# A minibinder for a halobacterial UspA domain

The target is a UspA domain-containing protein from Halobacteria.

Target sequence: MKILAPVDSSERSREALRFAAEMVRAFGGELHAVHITDVRGSHTEELLDKARAVLDEEGIEEDPEVVMNLTLHRPRASDRVGRDILRVAAEEECDHIVMGHYGDGRIGRAILGSAAETVVRAAEIPVTIIP

Starting binder: MLISIDTIQWDPEKNQAILVIQSDPKGEPYTKLKKDYKALAKKYGFGVLILRRIITDDGEIELEPDPDDD

Predicted structure:
Amino acid sequence: MKILAPVDSSERSREALRFAAEMVRAFGGELHAVHITDVRGSHTEELLDKARAVLDEEGIEEDPEVVMNLTLHRPRASDRVGRDILRVAAEEECDHIVMGHYGDGRIGRAILGSAAETVVRAAEIPVTIIP
Amino acid sequence: MLISIDTIQWDPEKNQAILVIQSDPKGEPYTKLKKDYKALAKKYGFGVLILRRIITDDGEIELEPDPDDD
């Protein structure tokens, strides 16, 4: 099993990462935690540190990776993150995506953000959403 | 019944894991994944919702509860 787990600054994305790590521990395989961004700075390093702490707690030795958003060559749009997630999953030959909902977090509804909706609509592999 | 992607609901008092699988795999390629997923989610206290992705005749994407939810 090879899981792609997109991470951001949200607690929900770290909960999704923890779930992905437990899947790998239970079933075997690899976990690729990635942050897709068009800007890398101190905010990026802070979220990576938090993601690394989750991976350390779960005994996953690989570090989170930064992938630059291809939007640097195209207009910036929130749906580009979802397309980049799908592209990275295909390039790395992942067979599962585990991600947070990335939405406004309305209580009682899984209102998917544009990235999560894009992934759910177009993924050719199973997708886990942690709402 | 069919569920629009933007109408998925969850219990706000529980952690939930929502598994979306594709509707056109050959045979039962996700049987092991679904079984193991339910066991793992239960171990860590997540509620489980398994949805199949459906492409309607119009080309729209909708979701349905998995008919094999045992």

All structures and changes in binding described here are computed predictions, and none has been checked by measurement.

## Strand 1 and its surroundings

Predicted affinity following Q9A, W10V and Q16H turns out lower than for the baseline, the best design so far and here the starting binder. Binder Trp10 lies against target Ala110 and Pro131. Valine gains a backbone hydrogen bond to Ala110 but no longer reaches Pro131, and binder Ile18 also loses Pro131. Positions 9 and 16 only graze the target either way, so reduced cover of that proline may be the cost.

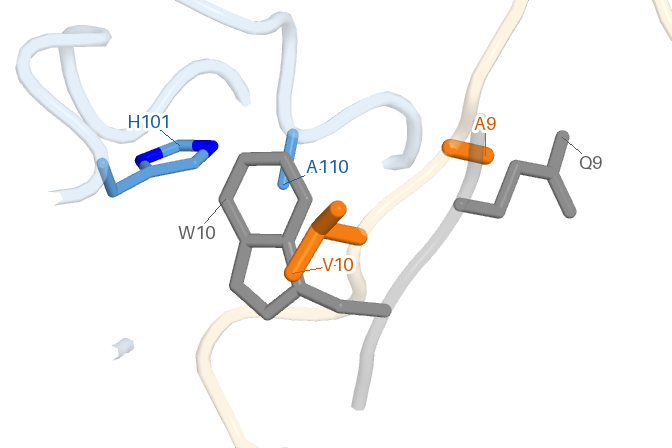
W10V and Q9A near target His101 and Ala110, with the old binder laid onto the new pose, old side chains gray, new ones orange and target residues blue. Only one of the repeated predictions is pictured each time, with dashes for its possible hydrogen bonds; the description keeps to bonds found in a majority of the models.

Our model estimates that I18F, L33H and R53Y diminish binding. Binder position 18 keeps its backbone hydrogen bond to target Ile129, but its side chain moves from Pro131 to Ile129. In helix 2, His33 trades leucine's contacts with target His96 and Pro126 for Phe27. In strand 2, Tyr53 retains arginine's hydrogen bond to the target backbone at Ala123 but drops the one at Arg121. Any of these could contribute.

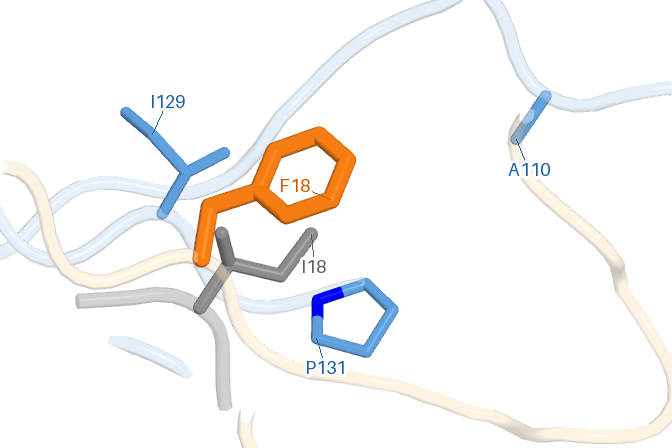
I18F beside target Ala110, Ile129 and Pro131.

The mutant with W10F, I18M and V20A is predicted to bind far less tightly than the baseline, and has no reliable placement on the target. In the baseline, binder Ile18 and Val20 pair through their backbones with target Ile129 and Val127. Both are branched at the beta carbon, which favors a strand, so replacing them may loosen the pairing. Alanine also offers target Val120 less surface, and the Trp10 contacts may suffer too.

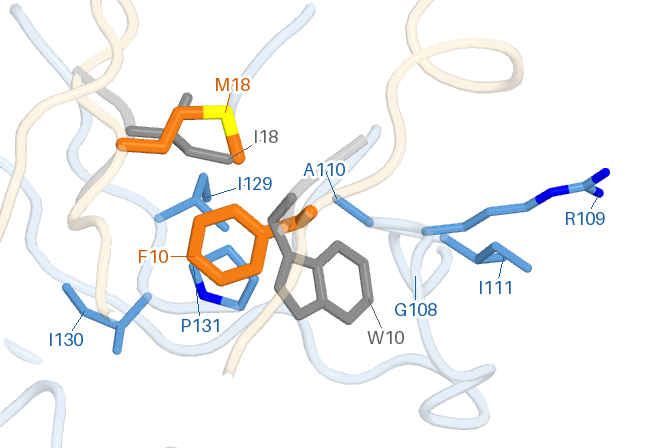
W10F and I18M laid onto the baseline pose, near target Gly108 to Ile111 and Ile129 to Pro131.

With Q16R, I18A and L63F, affinity will probably decrease. Binder Ala18 keeps the backbone bond but loses target Pro131, while Arg16 stays as peripheral as the glutamine it replaces. Phe63 in strand 3 gains contact with target Val120 and Arg121, evidently without compensating for changes elsewhere.

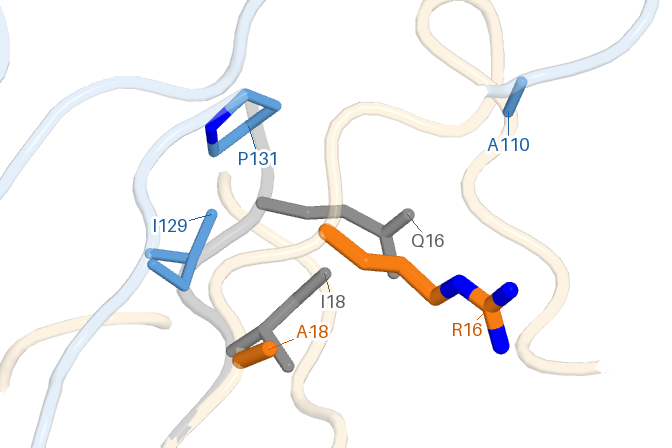
I18A and Q16R beside target Ala110, Ile129 and Pro131.

Modelled affinity following I5V, I18V and A41G is about unchanged, and the baseline stays. In helix 1, Val5 meets target Glu117, Val120 and Arg121 just as isoleucine does, and Gly41 gives up only a faint contact with target Phe19. Binder Val18 loses Pro131 without apparent penalty, which suggests that a beta-branched strand residue matters more here than that contact.

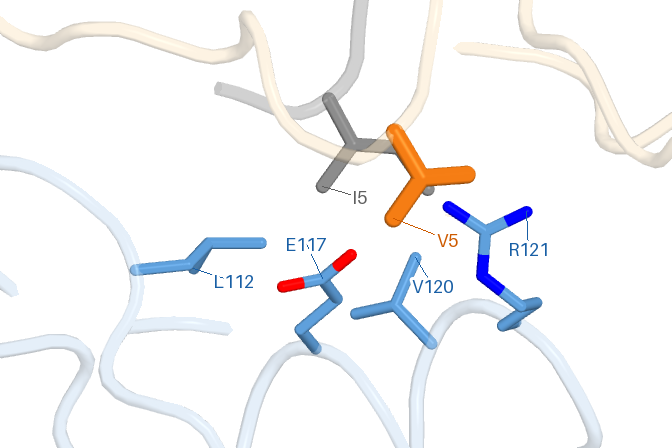
I5V among target Leu112, Glu117, Val120 and Arg121.

## The surface around target Phe19 and Phe27

Our model estimates that N15R, A17W and D36W sharply diminish binding, and it cannot place this mutant with confidence. Binder Ala17 sits against target Phe19, where tryptophan may not fit. Arg15 would bring a positive charge near target Arg12, and Trp36 would add bulk against target Phe27. These possibilities cannot be separated.

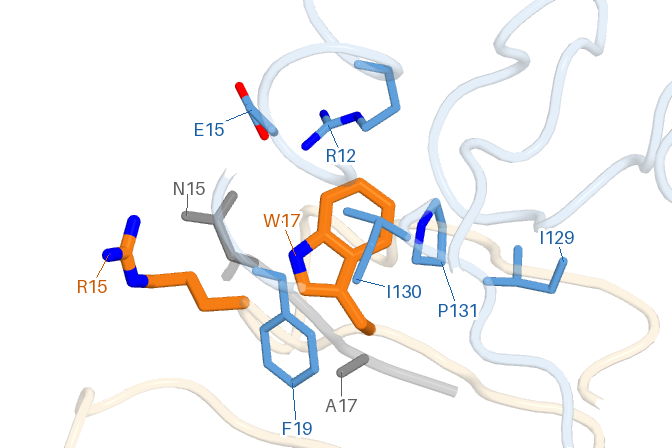
A17W and N15R laid onto the baseline pose, near target Arg12, Glu15, Phe19 and Ile129 to Pro131.

The mutant with Q9R, A17K and L40E is expected to bind much more weakly, again without a dependable pose. Binder Leu40 rests on target Glu22, Met23 and Phe27, so glutamate would put a negative charge on a largely nonpolar patch beside another acid. Lys17 would bring length and charge to target Phe19, and Arg9 would lie near target Arg109.

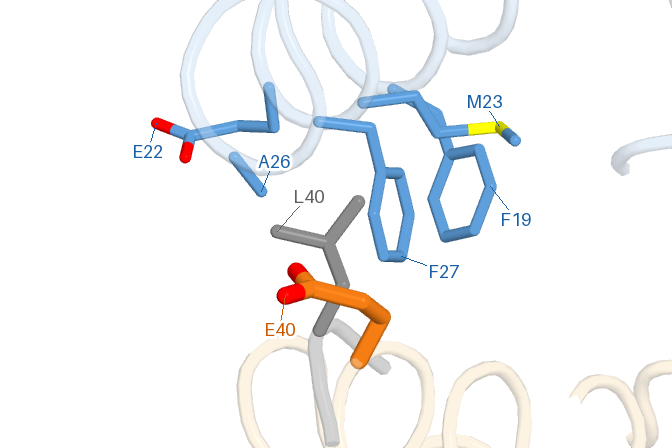
L40E facing target Phe19, Glu22, Met23, Ala26 and Phe27.

With Y37F, Y44K and D70Q, affinity will probably increase, and this mutant becomes the baseline. Binder Phe37 keeps tyrosine's contacts with target Phe19 and Thr128 while giving up the hydrogen bond to Thr128. Lys44 replaces a hydrogen bond to target Glu22 with a salt bridge and also lies along Phe19. Position 70 has no lasting target contact before or after. The new charge pairing is a plausible benefit, though no substitution is tested alone.

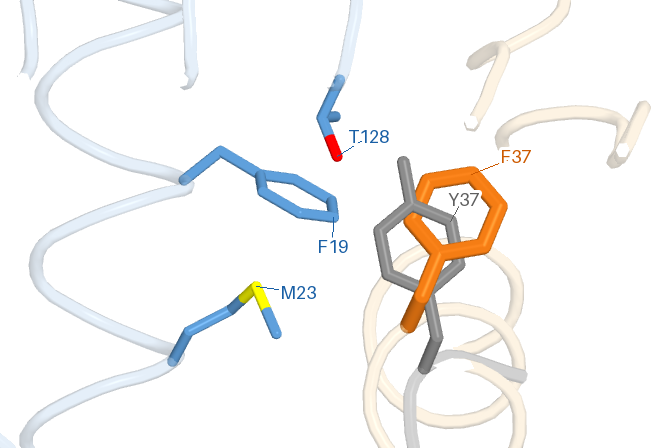
Y37F against target Phe19, Met23 and Thr128.

Predicted affinity following I5V, D36M and L40T turns out about the same, so none is carried forward. Binder Val5 and Thr40 keep the contacts of the larger residues they replace, and Met36 adds target Met1 to the existing Phe27 contact. However, the salt bridges from binder Lys44 to target Glu22 and from binder Asp6 to target Arg121 disappear. Gains and losses may cancel.

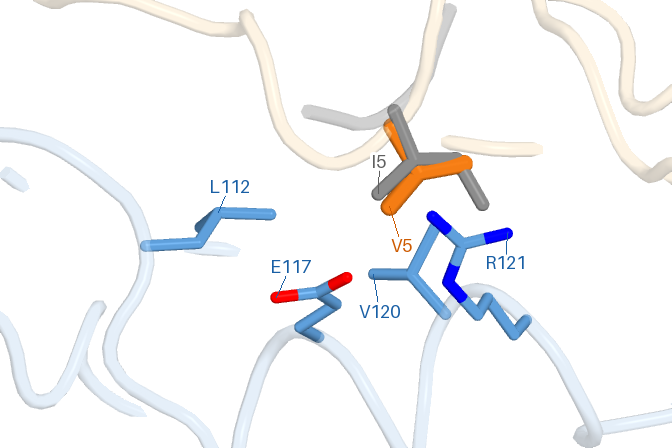
I5V beside target Leu112, Glu117, Val120 and Arg121.

Our model estimates that Q16L, Y30R and L40E greatly diminish binding, leaving no trustworthy pose. Binder Gln16 is marginal in the baseline, whereas Tyr30 covers target Pro126 and Leu40 covers Phe19, Glu22 and Met23. Both mutants with Glu40 fare very badly, while neutral threonine is tolerated. This suggests that the patch rejects a negative charge, although Glu40 never appears alone.

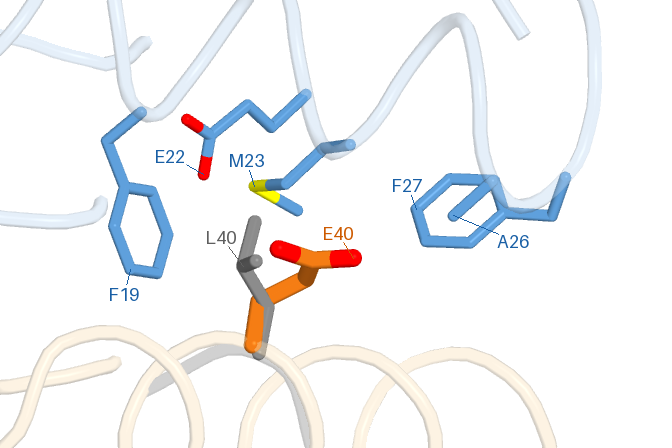
L40E beside target Phe19, Glu22, Met23, Ala26 and Phe27.

## Helix 1, helix 2 and the paired strand

The mutant with P12L, V20I and D36M is predicted to bind more tightly and becomes the baseline. Binder Pro12 has no persistent contact in the preceding baseline, but leucine reaches target His101, Ile129 and Pro131. Nearby, binder Ile8 and Gln9 gain target Leu112. Ile20 keeps valine's branching, its contact with target Val120 and its backbone bond to Val127. Met36 replaces an acid with a nonpolar chain across target Ala26 and Phe27. Broader hydrophobic contact probably explains the gain, but the credit cannot be divided.

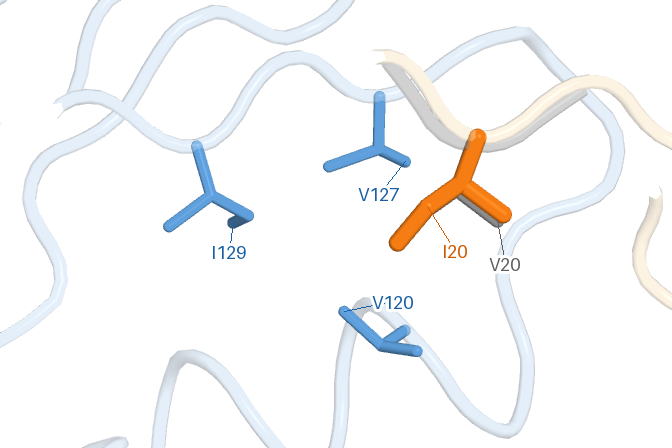
V20I against target Val120, Val127 and Ile129.

With I18A, L33F and A41L, affinity will probably fall steeply. Binder Phe33 adds target Met1 and Met23 but loses Pro126. Leu41 still meets target Phe19, and Ala18 keeps its backbone bond. Helix 1 loses contacts with target Leu112 and His101, so extra bulk in helix 2 or a less stable strand may be disturbing the wider fit.

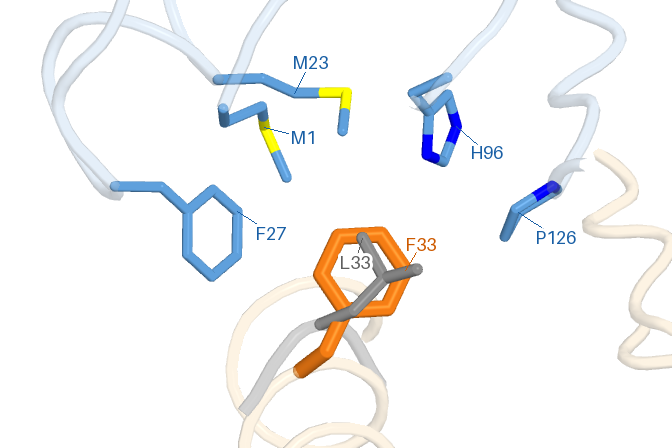
L33F among target Met1, Met23, Phe27, His96 and Pro126.

Computed affinity following A17V, I18Y and M36L turns out far lower. Binder Val17 presses on target Ile130, which alanine only skims, Tyr18 keeps the backbone bond, and Leu36 loses target Ala26. The binder shifts, and helix 1 gives up contacts with target Arg121 and Leu112. Larger side chains in strand 1 may be displacing it.

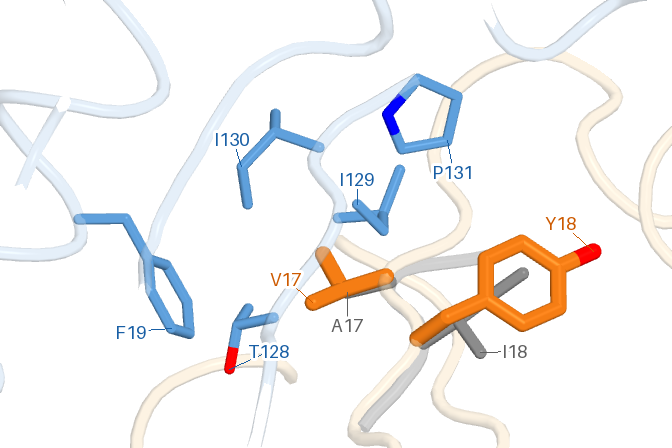
I18Y and A17V near target Phe19 and Thr128 to Pro131.

Our model estimates that L12A, Q22P and L33V diminish binding. Binder Ala12 loses all of leucine's contacts, and Val33 only brushes target Phe27 and His96. Pro22 stays near target Glu124 to Pro126 but cannot donate the hydrogen bonds that glutamine makes to the backbone of Ala123 and Ile125. Each substitution removes something that plausibly matters.

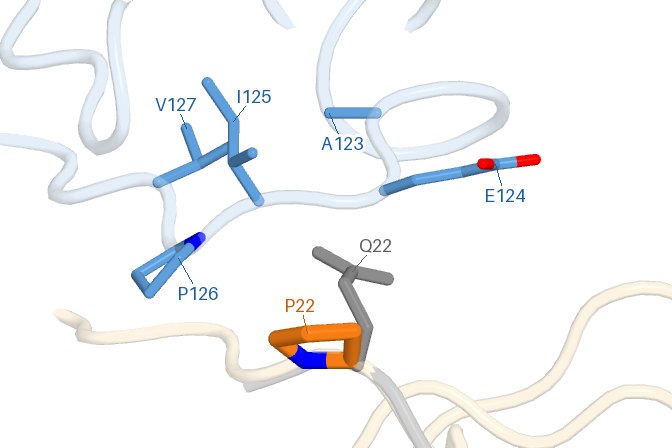
Q22P alongside target Ala123 to Val127.

## Around the target's C-terminal strand

The mutant with I18M, F37M and F46Y is predicted to bind less tightly than the baseline. Binder Met18 adds side-chain contact with target Ile129, Met37 keeps Phe19 and Thr128, and Tyr46 keeps Phe19, Ile130 and Pro131. These contacts do not explain the decline. Binder Leu12 does lose target His101 and Ile129, perhaps because Met18 competes for space.

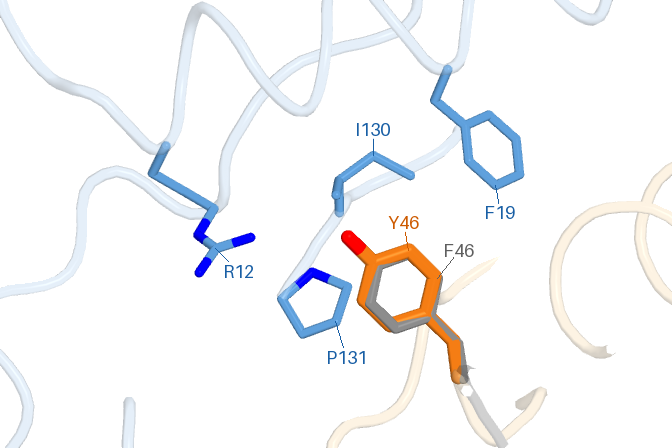
F46Y among target Arg12, Phe19, Ile130 and Pro131.

With N15I, A17F and Q22K, affinity will probably drop sharply. Binder Lys22 forms a salt bridge with target Glu124 but loses glutamine's hydrogen bonds to the target backbone. Phe17 pushes against target Phe19 and Ile130, while position 15 stays peripheral. Binder Leu12 again loses His101 and Ile129. Crowding and lost hydrogen bonds may both outweigh the new charge pair.

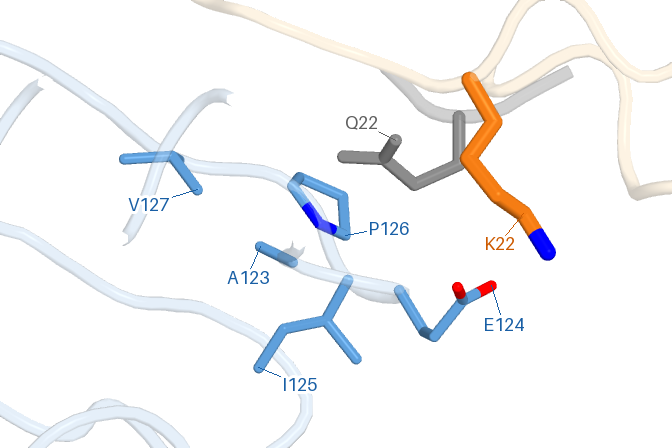
Q22K alongside target Ala123 to Val127.

Predicted affinity following E13Y, A17L and K43L turns out much lower. Binder Tyr13 loses glutamate's contact with target Ala110, and Leu43 gives up a faint one with Glu22. Leu17 gains closer contact with target Phe19, Ile130 and Pro131, yet helix 1 loses Leu112 and His101. Every mutant that enlarges Ala17 fares far worse, suggesting that added bulk there compromises the fit elsewhere.

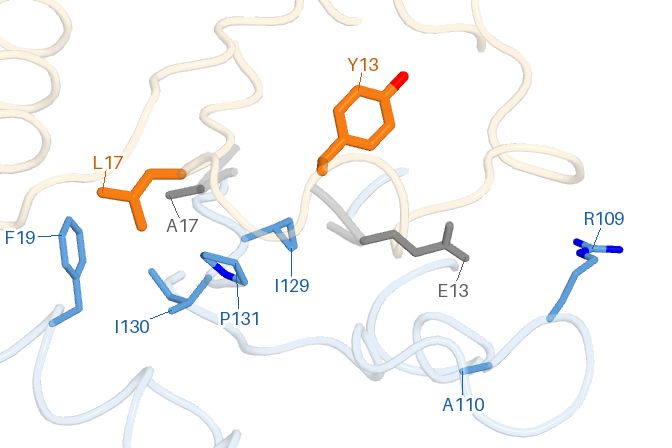
A17L and E13Y near target Phe19, Arg109, Ala110 and Ile129 to Pro131.

## The whole interface

The best design carries P12L, V20I, D36M, Y37F, Y44K and D70Q. It is predicted to bind far better than the starting binder, with a confidently modelled interface.

Final binder: MLISIDTIQWDLEKNQAILIIQSDPKGEPYTKLKKMFKALAKKKGFGVLILRRIITDDGEIELEPDPDDQ

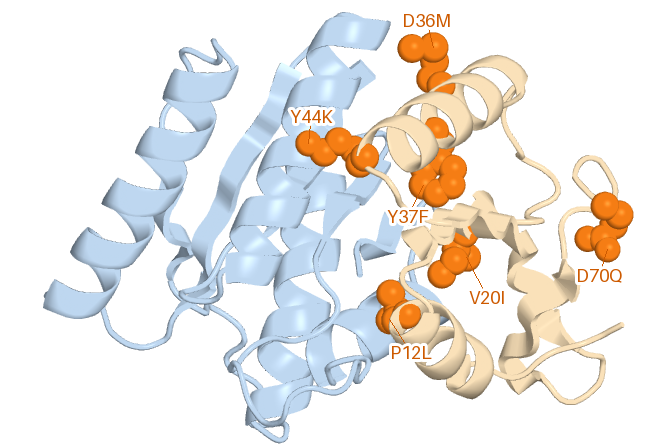
The final complex, with the target pale blue, the binder pale orange and side chains that differ from the start as orange spheres.

Because substitutions come in groups, preferences at single positions are inferences. The predictions favor a binder strand paired with target Val127 and Ile129, with isoleucine or valine at binder positions 18 and 20 and a small alanine at 17. Beyond that strand, binder Gln22 and Arg53 donate hydrogen bonds to the target backbone at Arg121, Ala123 and Ile125.

Nonpolar side chains are favored on either side. Binder Leu33, Met36, Phe37, Leu40 and Phe46 cover the surface around target Phe19, Met23 and Phe27, with Lys44 at the rim pairing with target Glu22. In helix 1, Leu12 reaches target His101, Ile129 and Pro131, Ile8 meets Leu112, and isoleucine or valine at position 5 lies against Glu117 and Arg121.

The predictions argue against enlarging binder Ala17, putting glutamate at 40, replacing Gln22 with proline or lysine, and exchanging Leu33 for histidine, phenylalanine or valine. They also disfavor alanine, methionine or an aromatic residue at 18, even where the backbone pairing survives.